Researcher: The target is a response regulator from Cyanophyceae: MSMQIPTQLSGVHVLLVEDEPDIAELLSFVLRDAGADVIEVPSASEALHHLTHYSPSIIVCNIRLPDMNGGELLKTIRFKQADISQQIPAIAVTSYSREYSWTEAIKAGFDRFLLKPIEPDQLVSEILSLVRC

The starting nanobody, numbered sequentially like the target, is: QVQLQESGGGLVQAGGSLRLSCAASGQTFSRLTVGWFRQAPGKEREFVALINPGGDYTYYADSVQGRFTISRDNAETTVYLQMNSLKPEDTAVYYCAAARSLAGPGERGYDYWGQGTQVTVSS

A model of the two together, with the target as the first chain:
Amino acid sequence: MSMQIPTQLSGVHVLLVEDEPDIAELLSFVLRDAGADVIEVPSASEALHHLTHYSPSIIVCNIRLPDMNGGELLKTIRFKQADISQQIPAIAVTSYSREYSWTEAIKAGFDRFLLKPIEPDQLVSEILSLVRC
Amino acid sequence: QVQLQESGGGLVQAGGSLRLSCAASGQTFSRLTVGWFRQAPGKEREFVALINPGGDYTYYADSVQGRFTISRDNAETTVYLQMNSLKPEDTAVYYCAAARSLAGPGERGYDYWGQGTQVTVSS
Repeated sequence: MSMQIPTQLSGVHVLLVEDEPDIAELLSFVLRDAGADVIEVPSASEALHHLTHYSPSIIVCNIRLPDMNGGELLKTIRFKQADISQQIPAIAVTSYSREYSWTEAIKAGFDRFLLKPIEPDQLVSEILSLVRC
Repeated sequence: QVQLQESGGGLVQAGGSLRLSCAASGQTFSRLTVGWFRQAPGKEREFVALINPGGDYTYYADSVQGRFTISRDNAETTVYLQMNSLKPEDTAVYYCAAARSLAGPGERGYDYWGQGTQVTVSS
């Protein structure tokens, strides 16, 4: 029996942008177990496609993606949003790396950053704190 | 639960310096991102600076880059904002804020807020 309350994220719609299938599956399971609706996409282009007719509550995005940097994706999303007060909150997911630049991710507009490996309870808590406002 | 208290504000002449302190109590301080924000009369609250939990990464708003320095002392559970070369435009209430994780410059990423300390820079 899970010690979590499975409806913590009830009504929360997550766009999960993660190109590693086993990580995407794990994160989707965690989020759905917490009550969220999850659309998982493996690339930035797929994310942009879904965003043309889907409005998530929050974006959870890997910084390294096969077709563009996650920061570039978020800048593109932010450019298309007309009202900054209605911008969808965004969490960056990343591994520690010498190639990684925190400055670039911060400039792209991510609200929170999670280091891999991700603790399931932490991901749920981070999402709740951002969508609850 | 984290409780934050700012101190060190006051009146200073343009070109002068002040050092703000943010004392934290409660949960594990060493896991917190701490940021400074400020709000001038009639304006929106704006980002000033942040420091990560380890203290090895800092980020500054363009308007304060090179003049302000954020630092932390985890043994004393305190974050500092050293403000040099102050300008009348820096006049504001300065707020300390903390997040339980790595956070950016957007205020919605911060869960805990102090009550603020007034900084007034006279010409």

Modeller: All structures and outcomes here are predictions, with no binding measurements behind them.

Researcher: What does Leu102Phe/Glu107Ala do in the binder's CDR3?

Modeller: Leu102 rests against target Trp102, Phe113 and Leu115 and shares a backbone hydrogen bond with Phe113, while Glu107 has no steady partner. The mutant is predicted to be helpful and becomes the parent sequence. Phe102 keeps those contacts except Leu115, and Ala107 stays unengaged. The ring may suit its aromatic neighbours, or removing a negative charge may help indirectly.

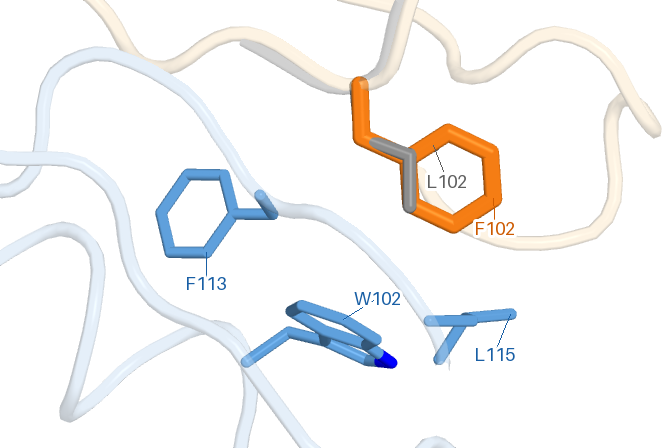
Leu102Phe, with the old side chain gray, the new one orange, and target Trp102, Phe113 and Leu115 blue. The close-ups each come from a single predicted structure, whose polar contacts are dashed; some don't hold up in repeat predictions, and the text doesn't count them.

Researcher: What about Tyr57Phe/Gly106Arg?

Modeller: Tyr57, in CDR2, lies against target Trp102 and Ile106 and hydrogen-bonds to Thr103; Gly106, in CDR3, makes no lasting contact. This pair is predicted to be harmful and is dropped. Phe57 keeps the packing but loses the hydrogen bonding. Arg106 forms a salt bridge with target Asp111, but binder Gly104 loses its backbone bond to that residue. Either loss could outweigh the new bridge.

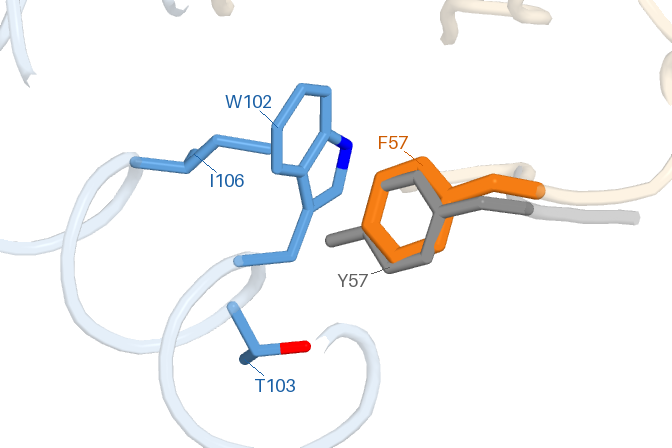
Tyr57Phe beside target Trp102, Thr103 and Ile106.

Researcher: And Tyr57Arg/Gly104Lys, replacing that same tyrosine and the CDR3 glycine bonded to target Asp111?

Modeller: It is predicted to be very harmful, so the parent sequence stays. The binder can no longer be placed reliably on the target. Lysine may crowd the close backbone approach, and arginine may replace the aromatic packing poorly.

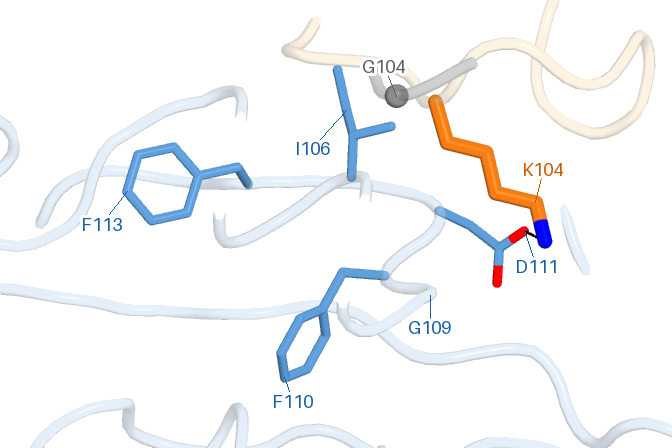
Gly104Lys with target Ile106, Asp111 and Phe113.

Researcher: How does Tyr59Trp/Arg108Lys fare?

Modeller: Tyr59, in CDR2, touches Thr103 and Ile106 on a target helix. Arg108, in CDR3, lies against target Pro89, bonds to the Gln87 backbone and forms a salt bridge with target Asp111. Though conservative, the pair is predicted to be severely harmful and is discarded. No dependable complex emerges. Tryptophan may be too bulky, or lysine may lack arginine's reach and hydrogen-bonding geometry.

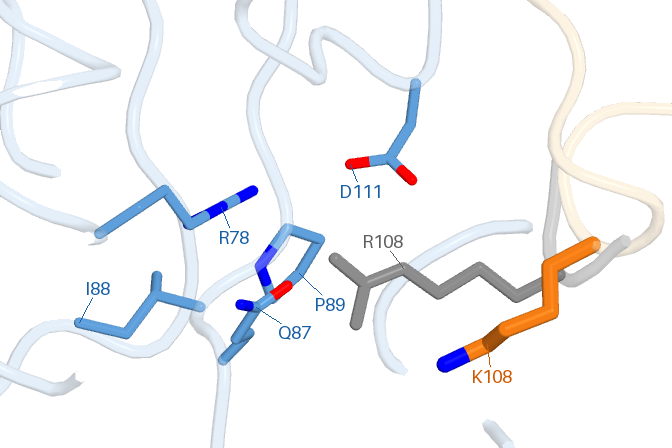
Arg108Lys near target Gln87, Pro89 and Asp111.

Researcher: Phe102Leu/Gly104Val changes the ring beside target Trp102 and Phe113, and the glycine bonded to target Asp111. What follows?

Modeller: A strongly harmful effect is predicted, with no credible bound arrangement, and the parent sequence stands. Leucine was accommodated in the starting design, so suspicion falls on valine, whose branched side chain may hold the backbones apart.

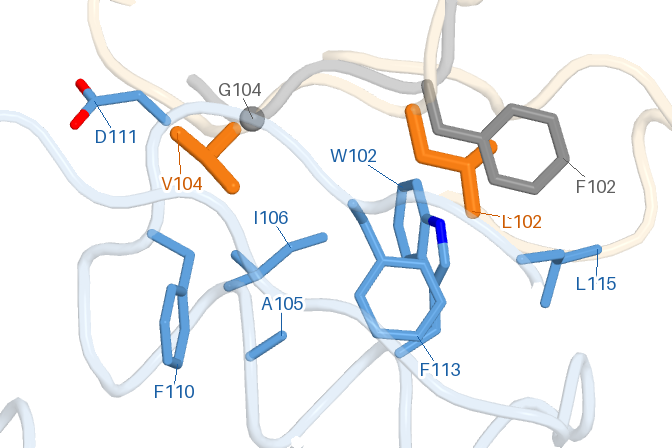
Phe102Leu/Gly104Val among target Trp102, Ile106, Asp111 and Phe113.

Researcher: What if those same contacts are changed with Phe102Asn/Gly104Ala?

Modeller: That is also predicted to be very harmful and is not kept. The binder's placement is uncertain. Asparagine offers little nonpolar surface to the target's aromatic patch, and even a methyl group may be unwelcome at binder position 104.

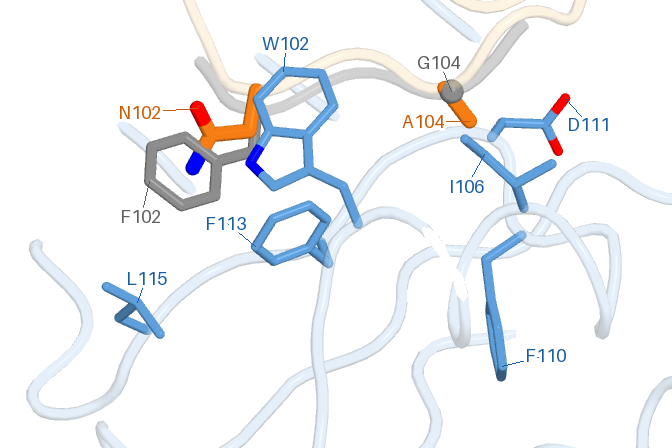
Phe102Asn/Gly104Ala with target Trp102, Ile106, Asp111 and Phe113.

Researcher: What happens with Gly104Gln/Asp111Pro?

Modeller: Gly104 bonds to the target's Asp111, while the binder's own Asp111, in CDR3, forms a salt bridge with target Arg112. The mutant is predicted to be highly harmful and is set aside. With no trustworthy complex, I can only infer that glutamine crowds the interface, or that proline costs the charge pair and distorts the loop.

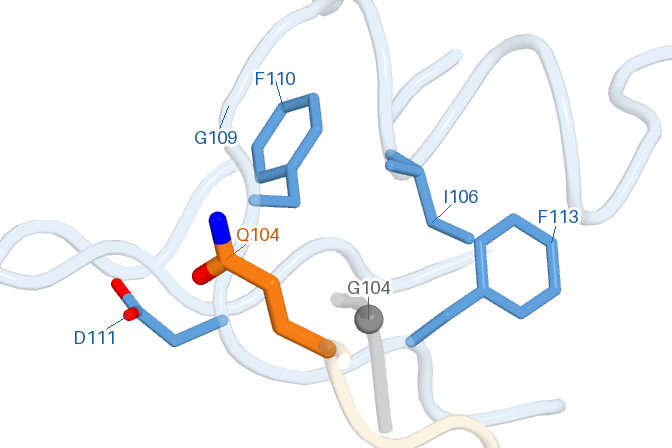
Gly104Gln beside target Ile106, Asp111 and Phe113.

Researcher: And Arg100Gln/Phe102Tyr?

Modeller: Arg100, in CDR3, only grazes target Ser125, while Phe102 sits against target Trp102 and Phe113. The change is predicted to be harmless but no improvement, leaving the parent sequence in place. Gln100 has no steady contact. Tyr102 preserves the packing and backbone bond and reaches target Leu115, suggesting room for a hydroxyl on the ring.

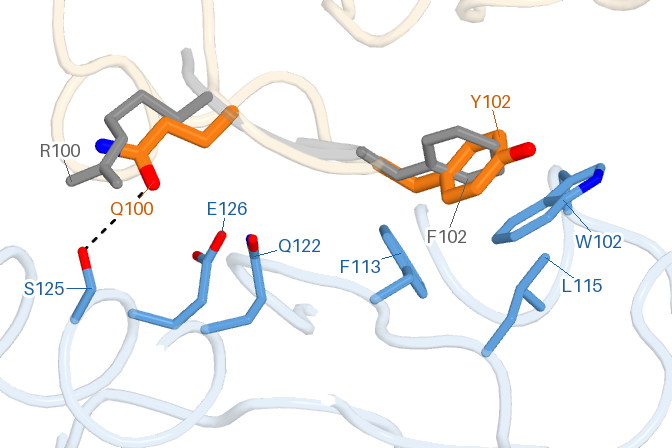
Arg100Gln/Phe102Tyr with target Trp102, Phe113, Leu115 and Ser125.

Researcher: What does Pro105Phe/Arg108Met do?

Modeller: Pro105, in CDR3, leans on target Ile106, and Arg108 engages target Gln87, Pro89 and Asp111. These edits are predicted to be harmful and are left behind. Phe105 spreads over target Ile106, Lys107 and Gly109, but Met108 merely brushes the surface. The added packing probably fails to repay the loss of arginine's salt bridge and hydrogen bond.

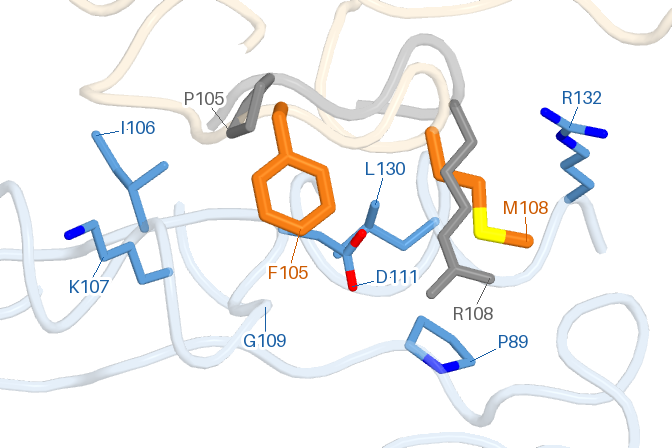
Pro105Phe/Arg108Met near target Pro89, Ile106, Lys107 and Asp111.

Researcher: Arg100Ala/Phe102Leu alters the light touch on target Ser125 and the packing against target Trp102 and Phe113. What is the result?

Modeller: It is predicted to be harmless, about level with the parent sequence, which is retained. Ala100 grazes target Arg112, and Leu102 recovers its original contacts. Leucine thus seems a workable substitute for the ring, hinting that Glu107Ala contributed to the earlier gain.

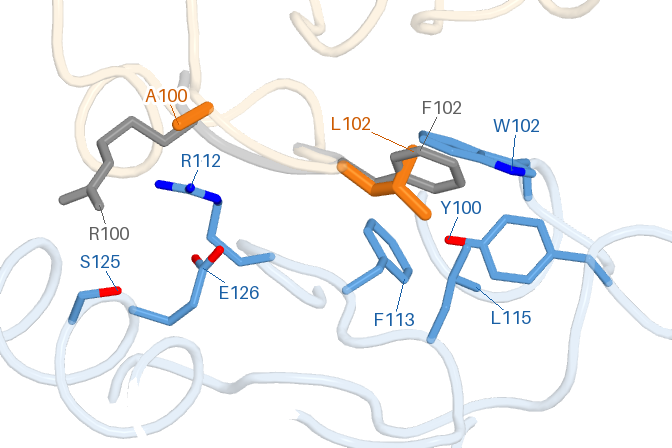
Arg100Ala/Phe102Leu with target Trp102, Arg112, Phe113 and Leu115.

Researcher: How about Tyr57Gly/Gly109Phe?

Modeller: Tyr57 contacts target Trp102, Thr103 and Ile106, and binder Gly109, in CDR3, hydrogen-bonds through its backbone to target Arg112. The combination is predicted to be very harmful and is dropped. No convincing binding mode remains. Glycine removes the side chain that covered the helix, while phenylalanine may clash or reshape CDR3.

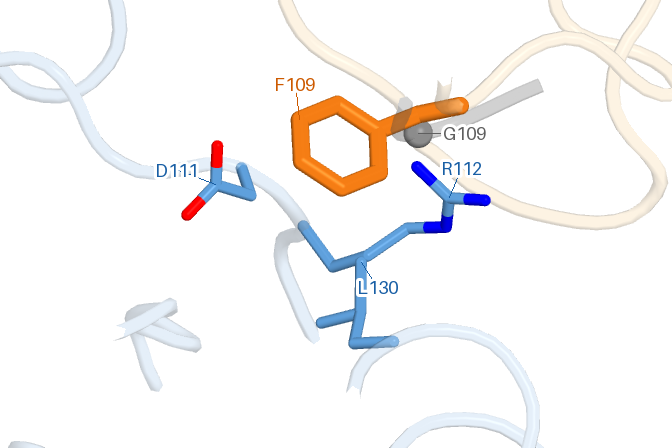
Gly109Phe beside target Asp111, Arg112 and Leu130.

Researcher: Arg108Lys/Asp111Glu replaces the binder's salt-bridge partners for target Asp111 and Arg112, respectively. How does it compare?

Modeller: The prediction is strongly harmful, so the parent sequence holds. Both charges are preserved, yet the binder finds no reliable position. Side-chain length and shape probably matter at one or both sites.

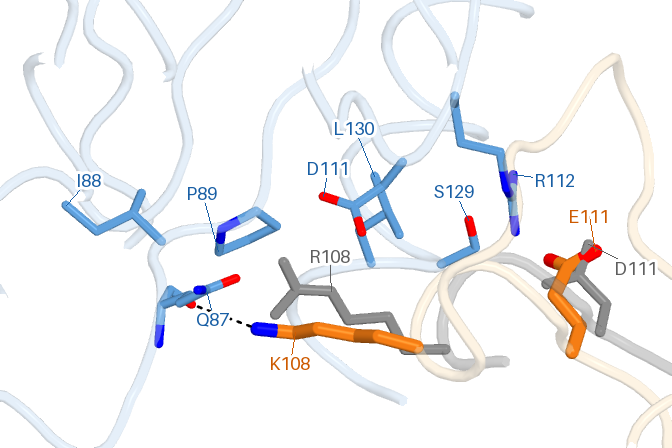
Arg108Lys/Asp111Glu with target Gln87, Pro89, Asp111 and Arg112.

Researcher: What about Pro105Ala/Gly106Arg?

Modeller: Pro105 rests on target Ile106, and Gly106 has no steady partner. This mutant is predicted to be helpful and becomes the parent sequence. Ala105 only skims Ile106. Arg106, despite nearby target Arg78, forms a salt bridge with target Asp111 and hydrogen-bonds to target Gln87 and the target Gly109 backbone. Binder Arg108 gives up its own bridge and its proximity to Arg78, and bonds to the backbone of target Leu130. This rearranged polar network may explain the gain, which would point to Tyr57Phe as the liability when Arg106 appeared earlier.

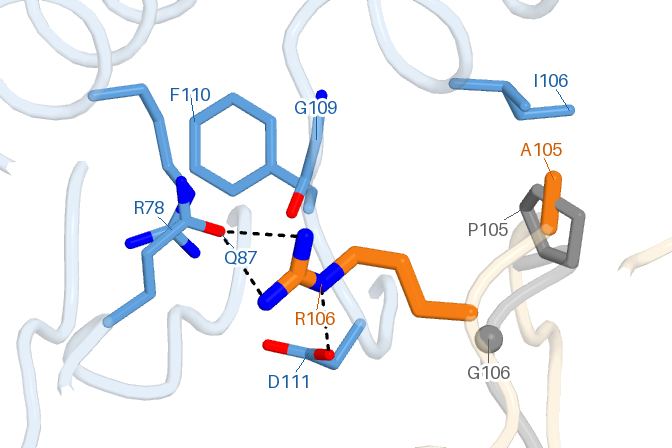
Pro105Ala/Gly106Arg among target Arg78, Gln87, Ile106, Gly109 and Asp111.

Researcher: And Ala103Asp/Gly104Tyr?

Modeller: Ala103, in CDR3, lightly touches target Asp111, Arg112 and Phe113, next to Gly104's backbone bond. The pair is predicted to be severely harmful and is not adopted. No dependable structure shows why, but aspartate may be repelled by target Asp111, and tyrosine probably lacks room.

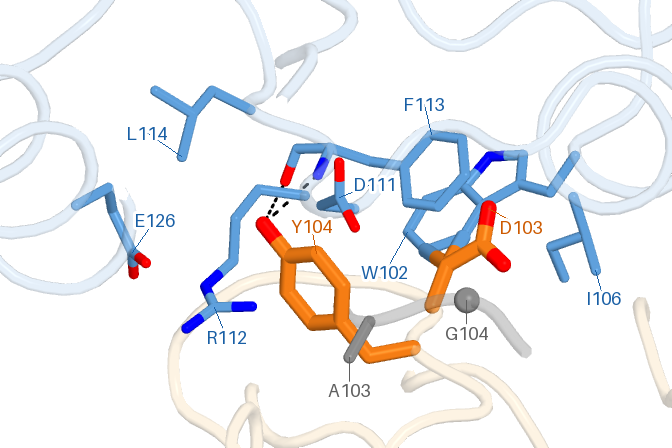
Ala103Asp/Gly104Tyr near target Asp111, Arg112 and Phe113.

Researcher: What does Phe102Asn/Gly104Ala do in this parent sequence?

Modeller: Here Phe102 lies against target Phe113 and bonds to its backbone, while Gly104 bonds to target Asp111. Again the mutant is predicted to be very harmful and is discarded. This time a complex is modelled, with those backbone bonds intact, Asn102 against target Trp102 and Phe113, and Ala104 against target Ile106 and Asp111. Elsewhere, binder Tyr59 loses target Lys107, and binder Arg108 loses its bond to target Leu130. The binder may shift, but these contacts do not fully explain so large a penalty.

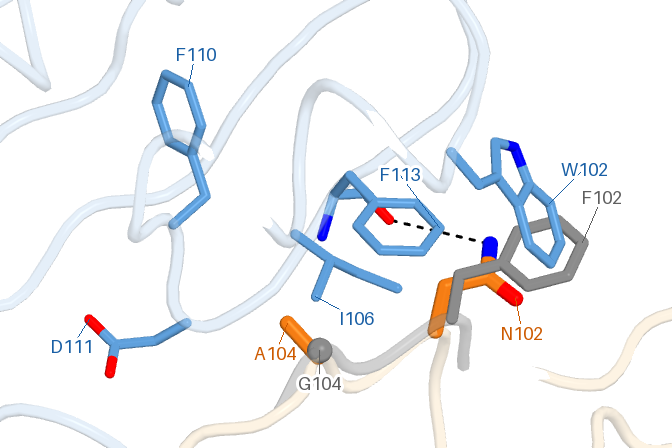
Phe102Asn/Gly104Ala beside target Trp102, Ile106, Asp111 and Phe113.

Researcher: How does Gly104Ser/Arg108Tyr turn out?

Modeller: Gly104 pairs with the backbone of target Asp111, and Arg108 now contacts target Gln87, Pro89 and Leu130. A highly harmful effect is predicted, and neither edit is kept. The bound arrangement becomes uncertain. Even serine may be too large, and tyrosine is unlikely to reproduce arginine's hydrogen bonding.

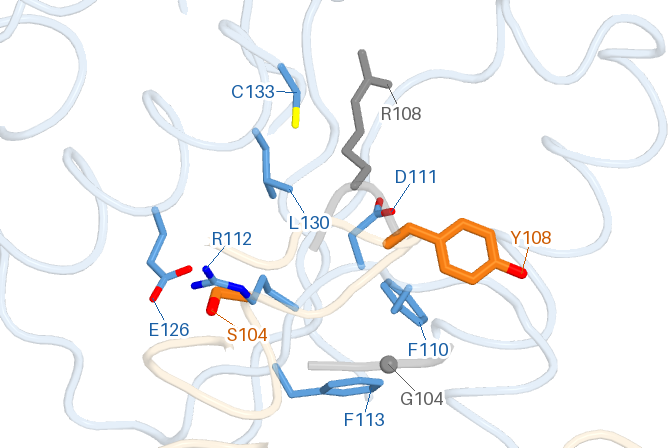
Gly104Ser/Arg108Tyr laid onto the parent sequence's pose, with target Asp111, Arg112, Phe113 and Leu130.

Researcher: And Pro53Ser/Arg100Pro?

Modeller: Pro53, in CDR2, has no steady contact, and Arg100 now just brushes target Arg112. The mutant is predicted to be helpful and becomes the parent sequence. Ser53 and Pro100 are no more engaged than their predecessors. However, binder Asp111 gains a hydrogen bond to target Ser129, and packing against target Asp111 passes from binder Arg106 to Arg108. The benefit may come indirectly from loop shape, through either edit.

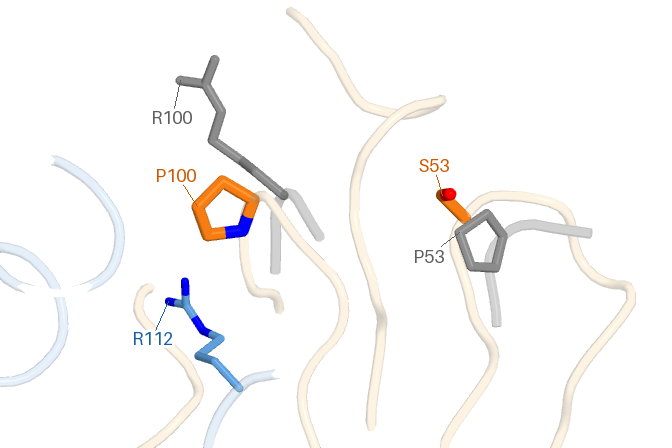
Pro53Ser/Arg100Pro with target Arg112.

Researcher: Which design is best overall?

Modeller: The one carrying Pro53Ser/Arg100Pro/Leu102Phe/Pro105Ala/Gly106Arg/Glu107Ala is predicted to be far better than the start, with a confidently modelled interface. Its sequence is: QVQLQESGGGLVQAGGSLRLSCAASGQTFSRLTVGWFRQAPGKEREFVALINSGGDYTYYADSVQGRFTISRDNAETTVYLQMNSLKPEDTAVYYCAAAPSFAGARARGYDYWGQGTQVTVSS

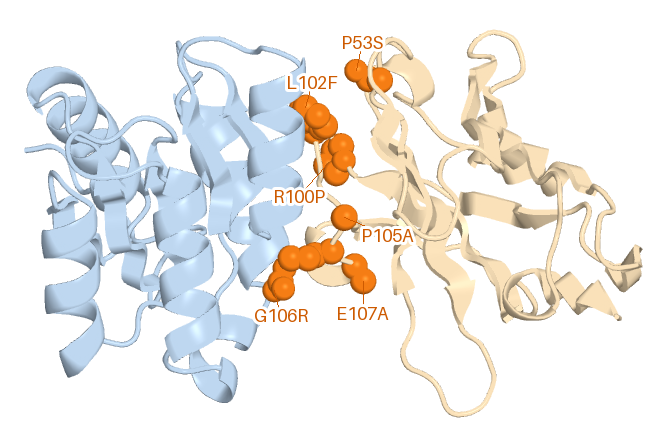
The whole final complex, with the target pale blue, the binder pale orange and side chains that differ from the start as orange spheres.

Researcher: What does this target want from a binder?

Modeller: The predictions favor a CDR3 whose backbone pairs with target Asp111 and Phe113, using glycine at binder position 104 and leucine, phenylalanine or tyrosine at 102, against target Trp102 and Phe113. In CDR2, they favor Tyr57 and Tyr59 covering the target helix around Thr103 and Ile106.

Polar contacts surround this core. Binder Arg106 pairs with target Asp111, and binder Arg108 reaches target Pro89 and Leu130. The binder's Ser101, Gly109 and Asp111 hold target Arg112, with Ser101 also bonding to target Glu126. Binder positions 53, 100, 105 and 107 appear to leave room for tuning.

The predictions argue against any side chain at binder position 104, asparagine at 102, or replacing Tyr57, Arg108 or the binder's Asp111, even conservatively. Because the edits came in pairs, each of these preferences remains an inference.